Interviewer: The target is a bacterial DUF4440 domain-containing protein: MKLTIFLAAGLFFVNSLFAQDNQKEIKDVLEAQRQAWNRGDIVHYMDGYWQSDSLVFIGRSGPHYGWSNTLENYKKSYPDKAAMGLLTFDVKEIRLLDTANAFVIGAWHLKRSKDEPHGYFTLLFRKTKQGWKIIADHSSSS

The starting nanobody, numbered sequentially like the target: QVQLQESGGGLVQAGGSLRLSCAASGSTSSIILMGWYRQAPGKQREFVAISFGGITLYAGSVKGRFTISRDNAKNTVYLQMNSLEPEDTAVYYCNVFTDDDDYWGQGTQVTVSA

Folding the sequences together gives this model.
């Protein structure tokens, strides 16, 4: 009885720590992206994305594929720091699907001199050898 | 609002197959993700499969045996379950995520007998 109780408590505590570590790691990826964006560094913003031709970015015009294509689209849409503005995120949920996959729901907001674009994102994250990476991104504007 | 209608559960012998269906109706133009979760007695709900923007993901325990598919004209997601094992016994829940809300079905029981 007593030994079994200690083993059960130990297993529960270890599982809880792994979940907290994964959620923190995913939040850190998003925070690193926010910091890169806010210094005008789209190239390092792209470090949060899976560097693969199979990366999916879904916008209003439908899905687009590939890390390089996504980078070029960001450069076109945000050609200078004024267009990029100051980015904030509101992460609403990190849903750990298993130890290597997560579905993330949140809101983005840009503060610019003339406007404040904003919207929502849903992201599919996968834990790779290089850490957690976004493998699919569906983003909207309000 | 989105309403979900699940079907296809039941009792099957080990090694058998079942196909689950989940039809979404209502404000379905904003569906982003459709998927399946399951919950066995005394266990936490666990991810089984999702479809997101043409990407499919599977839990490791079902990969190679289960296939998620989607009929966008009918706003219906399917889970084809082959080579069923007793540990697949659970209530299976359909999940549909839209641009502003998260919807769950009532659940359908799948029982796999030895």
């Amino acid at each position: 009885m007593k030994l079994t109780i200690f083993l059960a408590a130990g297993l529960f505590f270890v599982n809880s720590l792994f979940a907290q570590d994964n959620q923190k790691e995913i939040k850190d990826v998003l925070e690193a992206q926010r910091q890169a964006w806010n210094r005008g560094d789209i190239v390092h913003y792209m470090d949060g994305y899976w560097q693969s031709d199979s990366l999916v970015f879904i916008g209003r015009s439908g899905p687009h594929y590939g890390w390089s294509n996504t980078l070029e689209n960001y450069k076109k849409s945000y050609p200078d720091k004024a267009a990029m503005g100051l980015l904030t995120f509101d992460v609403k949920e990190i849903r750990l699907l298993d130890t290597a996959n997560a579905f993330v729901i949140g809101a983005w907001h840009l503060k610019r001199s003339k406007d404040e674009p904003h919207g929502y994102f849903t992201l599919l994250f996968r834990k790779t050898k290089q850490g957690w990476k976004i493998i699919a991104d569906h983003s909207s504007s309000s | 609002q989105v309403q979900l209608q699940e079907s296809g559960g039941g009792l099957v012998q080990a090694g058998g197959s079942l196909r689950l269906s989940c039809a979404a109706s209502g404000s379905t133009s904003s569906i982003i993700l459709m998927g399946w979760y399951r919950q066995a007695p005394g266990k936490q709900r666990e991810f089984v499969a999702i479809s997101f923007g043409g990407i499919t993901l599977y839990a490791g325990s079902v990969k190679g045996r289960f296939t998620i598919s989607r009929d966008n004209a009918k706003n219906t997601v399917y889970l084809q379950m082959n080579s069923l094992e007793p540990e697949d016994t659970a209530v299976y829940y359909c999940n549909v995520f839209t641009d502003d809300d998260d919807y769950w079905g009532q659940g359908t029981q799948v029982t796999v007998s030895a």

Designer: All structures and binding effects here, however plausible, are computed rather than measured.

Interviewer: Does F52L favour binding or disfavour it?

Designer: The prediction disfavours it. In the binder's CDR2, F52 rests against target F103, T122, A136 and H138. With leucine, no reliable pose emerges, suggesting that this patch needs a broad aromatic ring.

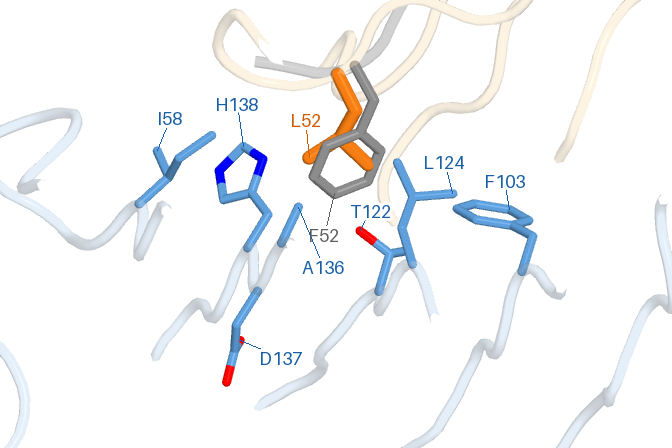
F52L near target F103, T122, A136 and H138, with the old side chain gray, the new orange and target residues blue. Dashes in these pictures mark polar contacts in a single prediction; the description keeps to bonds found in a majority of the models.

Interviewer: Does binding survive F52T+F97L intact?

Designer: No, it is predicted to weaken. Threonine replaces the ring at 52, while the binder's CDR3 loses the ring contacting target F103, I105 and T122. Both shrink the nonpolar surface, and the binder's placement becomes uncertain.

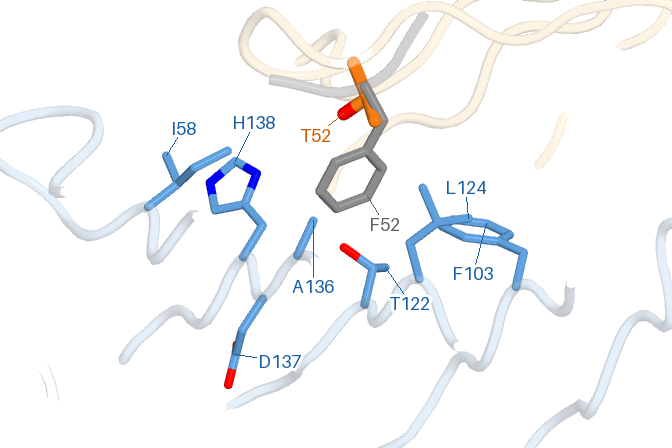
F52T, overlaid on the earlier pose, near target F103, T122 and H138.

Interviewer: Is the F52I+F97L variant worse at binding than the best design so far?

Designer: Yes, predicted worse, again without a dependable pose. Isoleucine is more hydrophobic than threonine, but apparently that cannot make up for losing both rings.

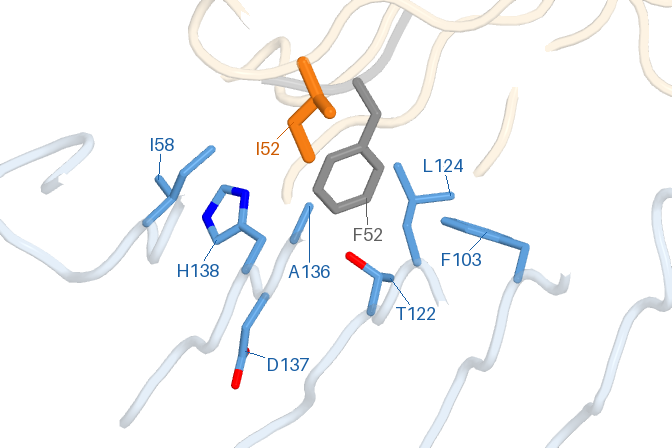
F52I near target F103, T122 and H138.

Interviewer: Does binding rise after D99E+D100E?

Designer: Yes, it rises in the prediction, and both mutations are kept. These CDR3 side chains lengthen and stay negative, but neither touches the target steadily, before or after. Binder I32 in CDR1 gains contact with target T122; otherwise the contacts leave the improvement unexplained.

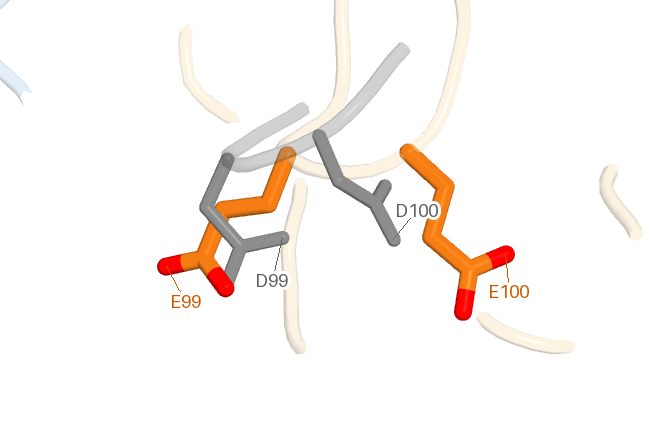
D99E+D100E, with no target residue close enough to draw.

Interviewer: Gain, loss or no change from T28I+F97L?

Designer: Essentially no predicted change, so neither is kept. Binder position 28, in CDR1, makes no steady contact either way. Leucine at 97 holds target I105 but releases F103. Binder F52 also leaves target F103, while binder I32 gains target H138. The ring at 97 looks dispensable.

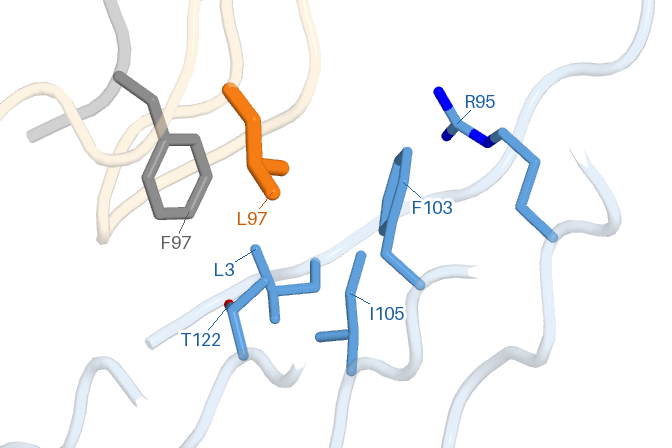
F97L near target R95, F103 and I105.

Interviewer: Does G53D+D102N help binding or hurt it?

Designer: It hurts badly in the prediction, leaving no trustworthy pose. Binder G53 in CDR2 just grazes target V56 and I58, where a charge may fit poorly. Asparagine at 102, in CDR3, cannot keep the salt bridge to target R95. Either could be responsible.

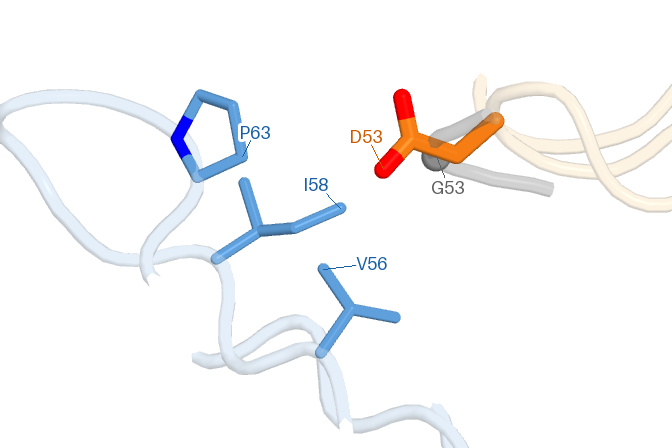
G53D near target V56, I58 and P63.

Interviewer: Does binding come through L57F+Y58F intact?

Designer: No, predicted binding weakens sharply and the pose becomes unreliable. In CDR2, binder L57 lies against target N101 and L124, while binder Y58 has no steady contact. A ring at 57 may be too bulky, though the lost hydroxyl at 58 could matter too.

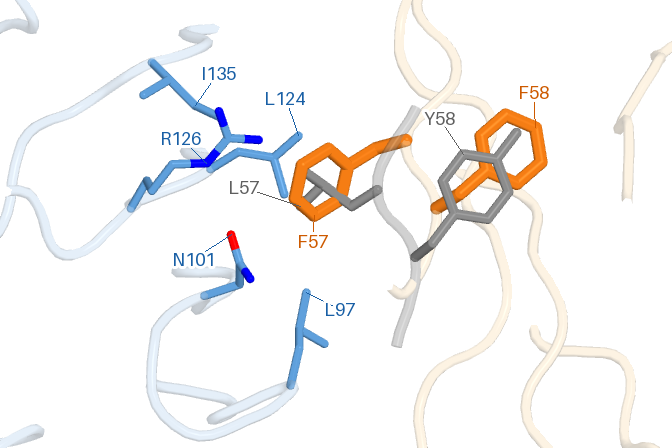
L57F+Y58F near target L97, N101 and L124.

Interviewer: Is G54P+F97N a poorer binder than the best design so far?

Designer: No, it's predicted to be far better, and both mutations carry forward. Proline meets target V56, where glycine made no steady contact, and may stiffen CDR2. Asparagine at 97 still touches target F103 and I105. Binder F52 loses target F103, but the binder's framework Y37 and CDR3 N95 now hydrogen-bond to target R95, perhaps given room by the smaller residue. This round cannot divide the credit.

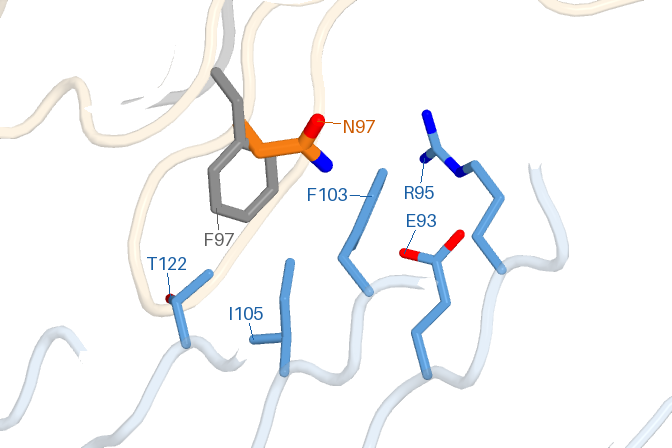
F97N near target R95, F103 and I105.

Interviewer: Does binding go up after F52Q+N97Y?

Designer: No, it is predicted to fall steeply, with no credible pose. Binder F52 now spans target I58, T122, L124, A136 and H138, a largely nonpolar patch that probably suits glutamine poorly. Tyrosine also returns bulk beside target F103 and I105.

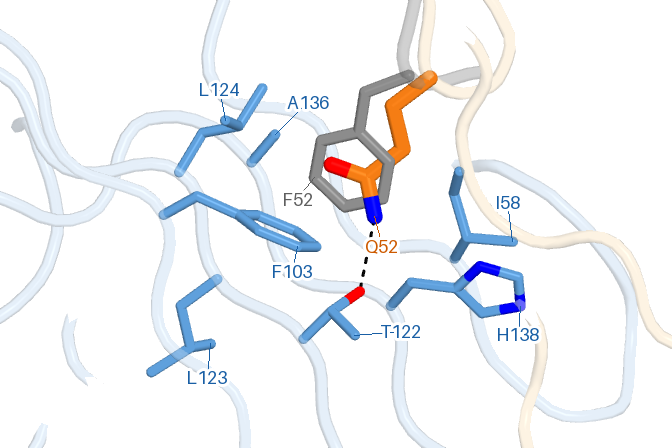
F52Q near target I58, L124 and H138.

Interviewer: Gain, loss or no change from P54S+L57W?

Designer: A large predicted loss, and the binder cannot be placed reliably. Serine replaces the proline touching target V56, and tryptophan the leucine touching target N101. A looser loop, crowding, or both could explain it.

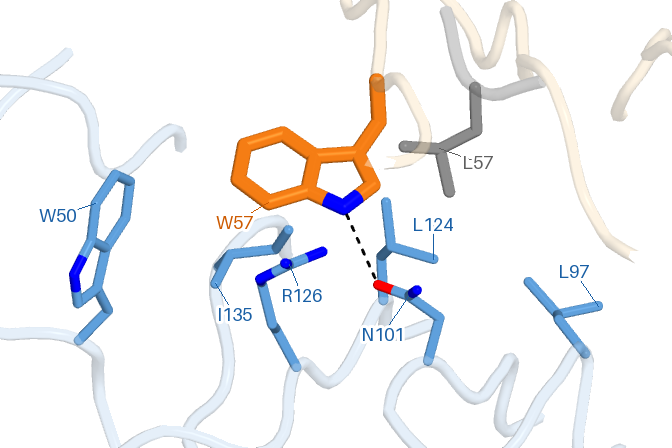
L57W near target L97, N101 and L124.

Interviewer: Does I32P+I50D favour binding or disfavour it?

Designer: The prediction strongly disfavours it and offers no firm pose. Binder I32 contacts target T122 and H138, and proline may distort its loop. Binder I50 in CDR2 only brushes target L97 and L124, but burying a charge beside those leucines would probably be costly.

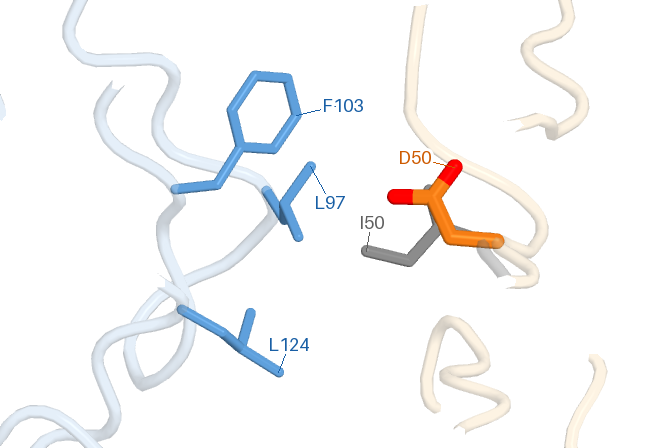
I50D, overlaid on the earlier pose, near target L97, F103 and L124.

Interviewer: Does binding survive N97L intact?

Designer: No, it is predicted to weaken. Leucine keeps target I105 but loses F103. Further along CDR3, binder E99 and E100 have been engaging the target. Now E99 loses its contact with target Y120 and its hydrogen bond to target S140, and E100 its hydrogen bond to target Y120. The similarly sized but polar asparagine seems to help position the loop.

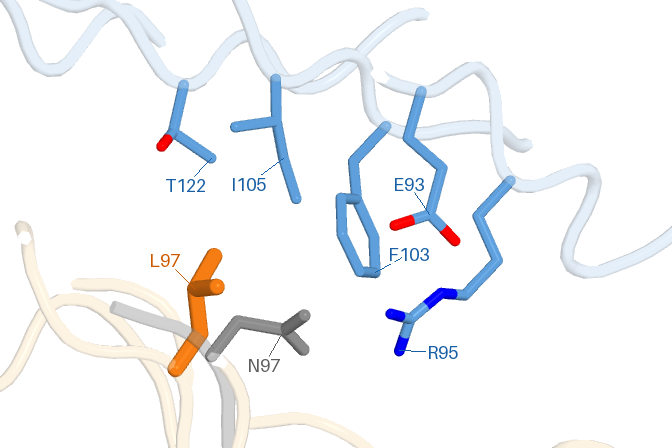
N97L near target R95, F103 and I105.

Interviewer: Is L33T+P54I worse at binding than the best design so far?

Designer: Yes, far worse by prediction. In CDR1, threonine at 33 keeps target F103 but loses T122. Isoleucine at 54 reaches target Y65 as well as V56, yet the pose shifts. Binder Y37, N97 and E99 lose their links to target R95, I105 and Y120, respectively. One added contact apparently cannot offset that disruption.

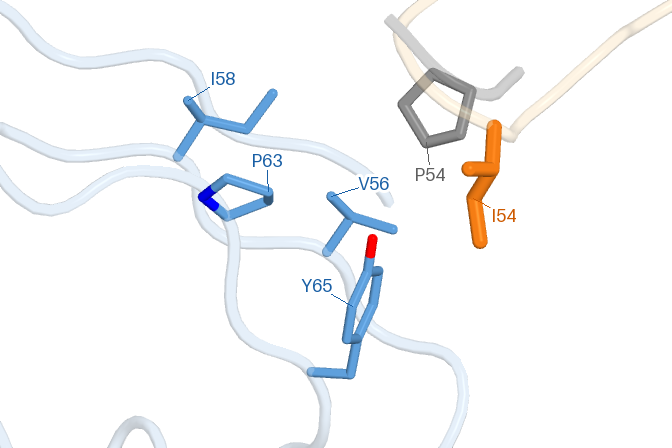
P54I near target V56 and Y65.

Interviewer: Does binding rise after N97L+E99R?

Designer: No, predicted binding drops a long way. Leucine again loses target F103, and arginine holds neither target Y120 nor S140. Binder E100 also leaves target Y120, and binder Y37 loses its bond to target R95. Since N97L alone costs less, reversing the charge at 99 probably adds damage.

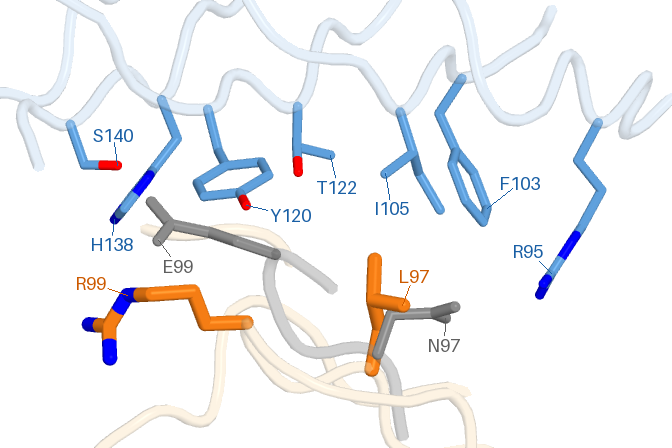
N97L+E99R near target F103, I105, Y120 and S140.

Interviewer: Gain, loss or no change from F52I+E99D?

Designer: A heavy predicted loss, with no dependable pose. Isoleucine probably cannot cover the patch under the binder's F52 ring, and aspartate may be too short to reach target Y120 and S140 as glutamate does.

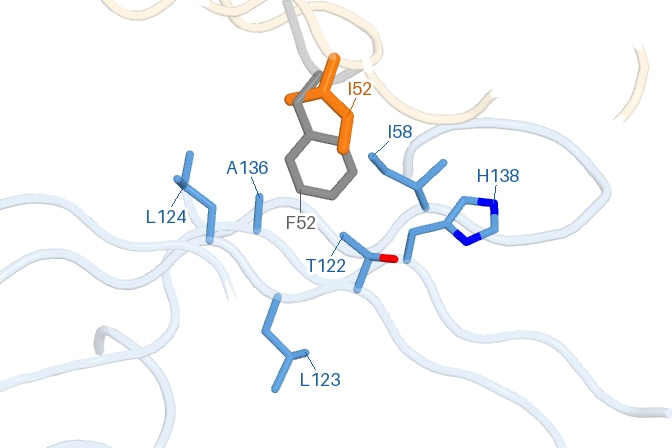
F52I, overlaid on the earlier pose, near target I58, L124 and H138.

Interviewer: Does P54G+E100S help binding or hurt it?

Designer: It is predicted to hurt greatly. Glycine gives up target V56, and serine loses both the packing and the hydrogen bond with target Y120. Two loops each lose a foothold, so neither mutation can be singled out.

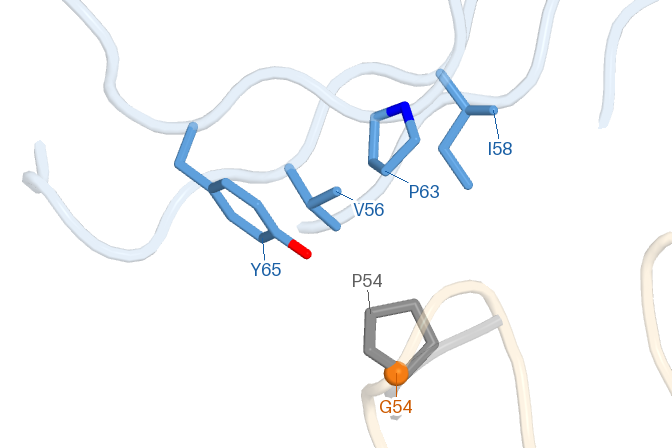
P54G near target V56, I58 and P63.

Interviewer: Does binding come through D102S intact?

Designer: Yes, and it is predicted to improve, so the serine stays. Binder D102 forms a salt bridge with target R95 but also sits near the negative target E93. Serine hydrogen-bonds to that arginine, presumably sparing the repulsion. Binder N97 now bonds to target R95 too. Binder I50 and F52 gain target F103, while binder N97 loses it and binder L57 leaves target N101.

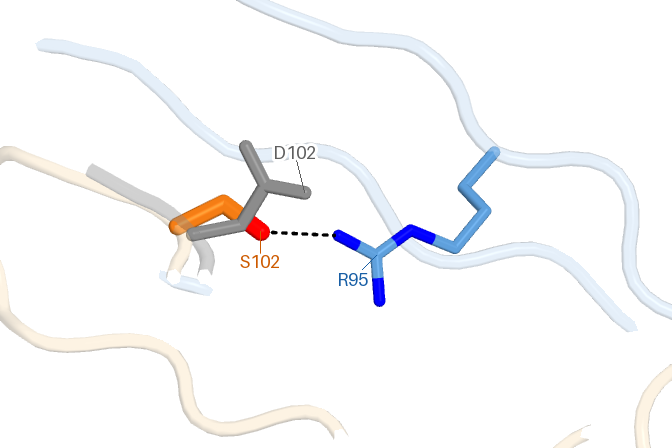
D102S beside target R95.

Interviewer: Is L33G+N97Y a poorer binder than the best design so far?

Designer: Yes, far poorer in the prediction. Glycine loses target F103. Tyrosine touches that ring, but gives up target I105 and the hydrogen bond to target R95. Binder Y37, F52 and E99 also lose target R95, I58 and Y120, respectively, which seems to outweigh small gains by binder P54 and L57.

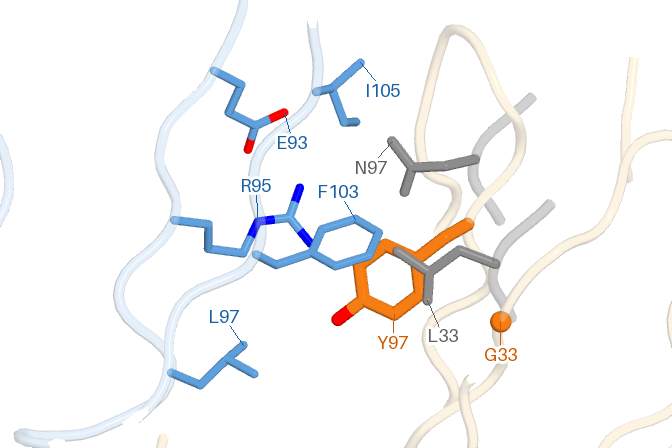
L33G+N97Y near target R95, F103 and I105.

Interviewer: Which design is best overall?

Designer: The one carrying G54P+F97N+D99E+D100E+D102S, which has a confidently modelled interface and is predicted to bind far better than the start: QVQLQESGGGLVQAGGSLRLSCAASGSTSSIILMGWYRQAPGKQREFVAISFGPITLYAGSVKGRFTISRDNAKNTVYLQMNSLEPEDTAVYYCNVNTEEDSYWGQGTQVTVSA

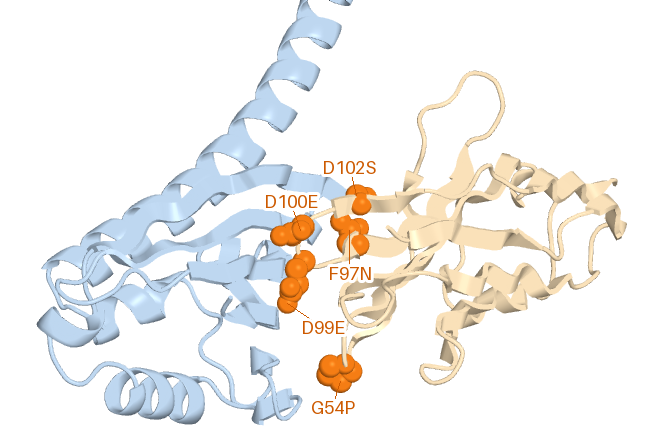
The final complex, target pale blue and binder pale orange, with side chains that differ from the start as orange spheres.

Interviewer: What does this target want from a binder?

Designer: The predictions favour nonpolar cover over its strands. Binder F52 is central, spanning target I58, F103, T122, L124, A136 and H138, and every variant replacing it fares worse. Around it, binder I32, L33, F47, I50, I55 and L57 add hydrophobic contacts, and binder P54 meets target V56, I58 and P63.

They also favour neutral hydrogen-bond partners for target R95, supplied by binder Y37, N95, N97 and S102, and glutamates at binder 99 and 100 to reach target Y120 and, from 99, S140.

Avoid leucine in place of binder N97, and aspartate at binder 102, near target E93. With less certainty, since these come from paired mutations, avoid charges at binder 50 and 53, rings at 57, tyrosine at 97, arginine at 99, shrinking 33 and replacing the proline at 54.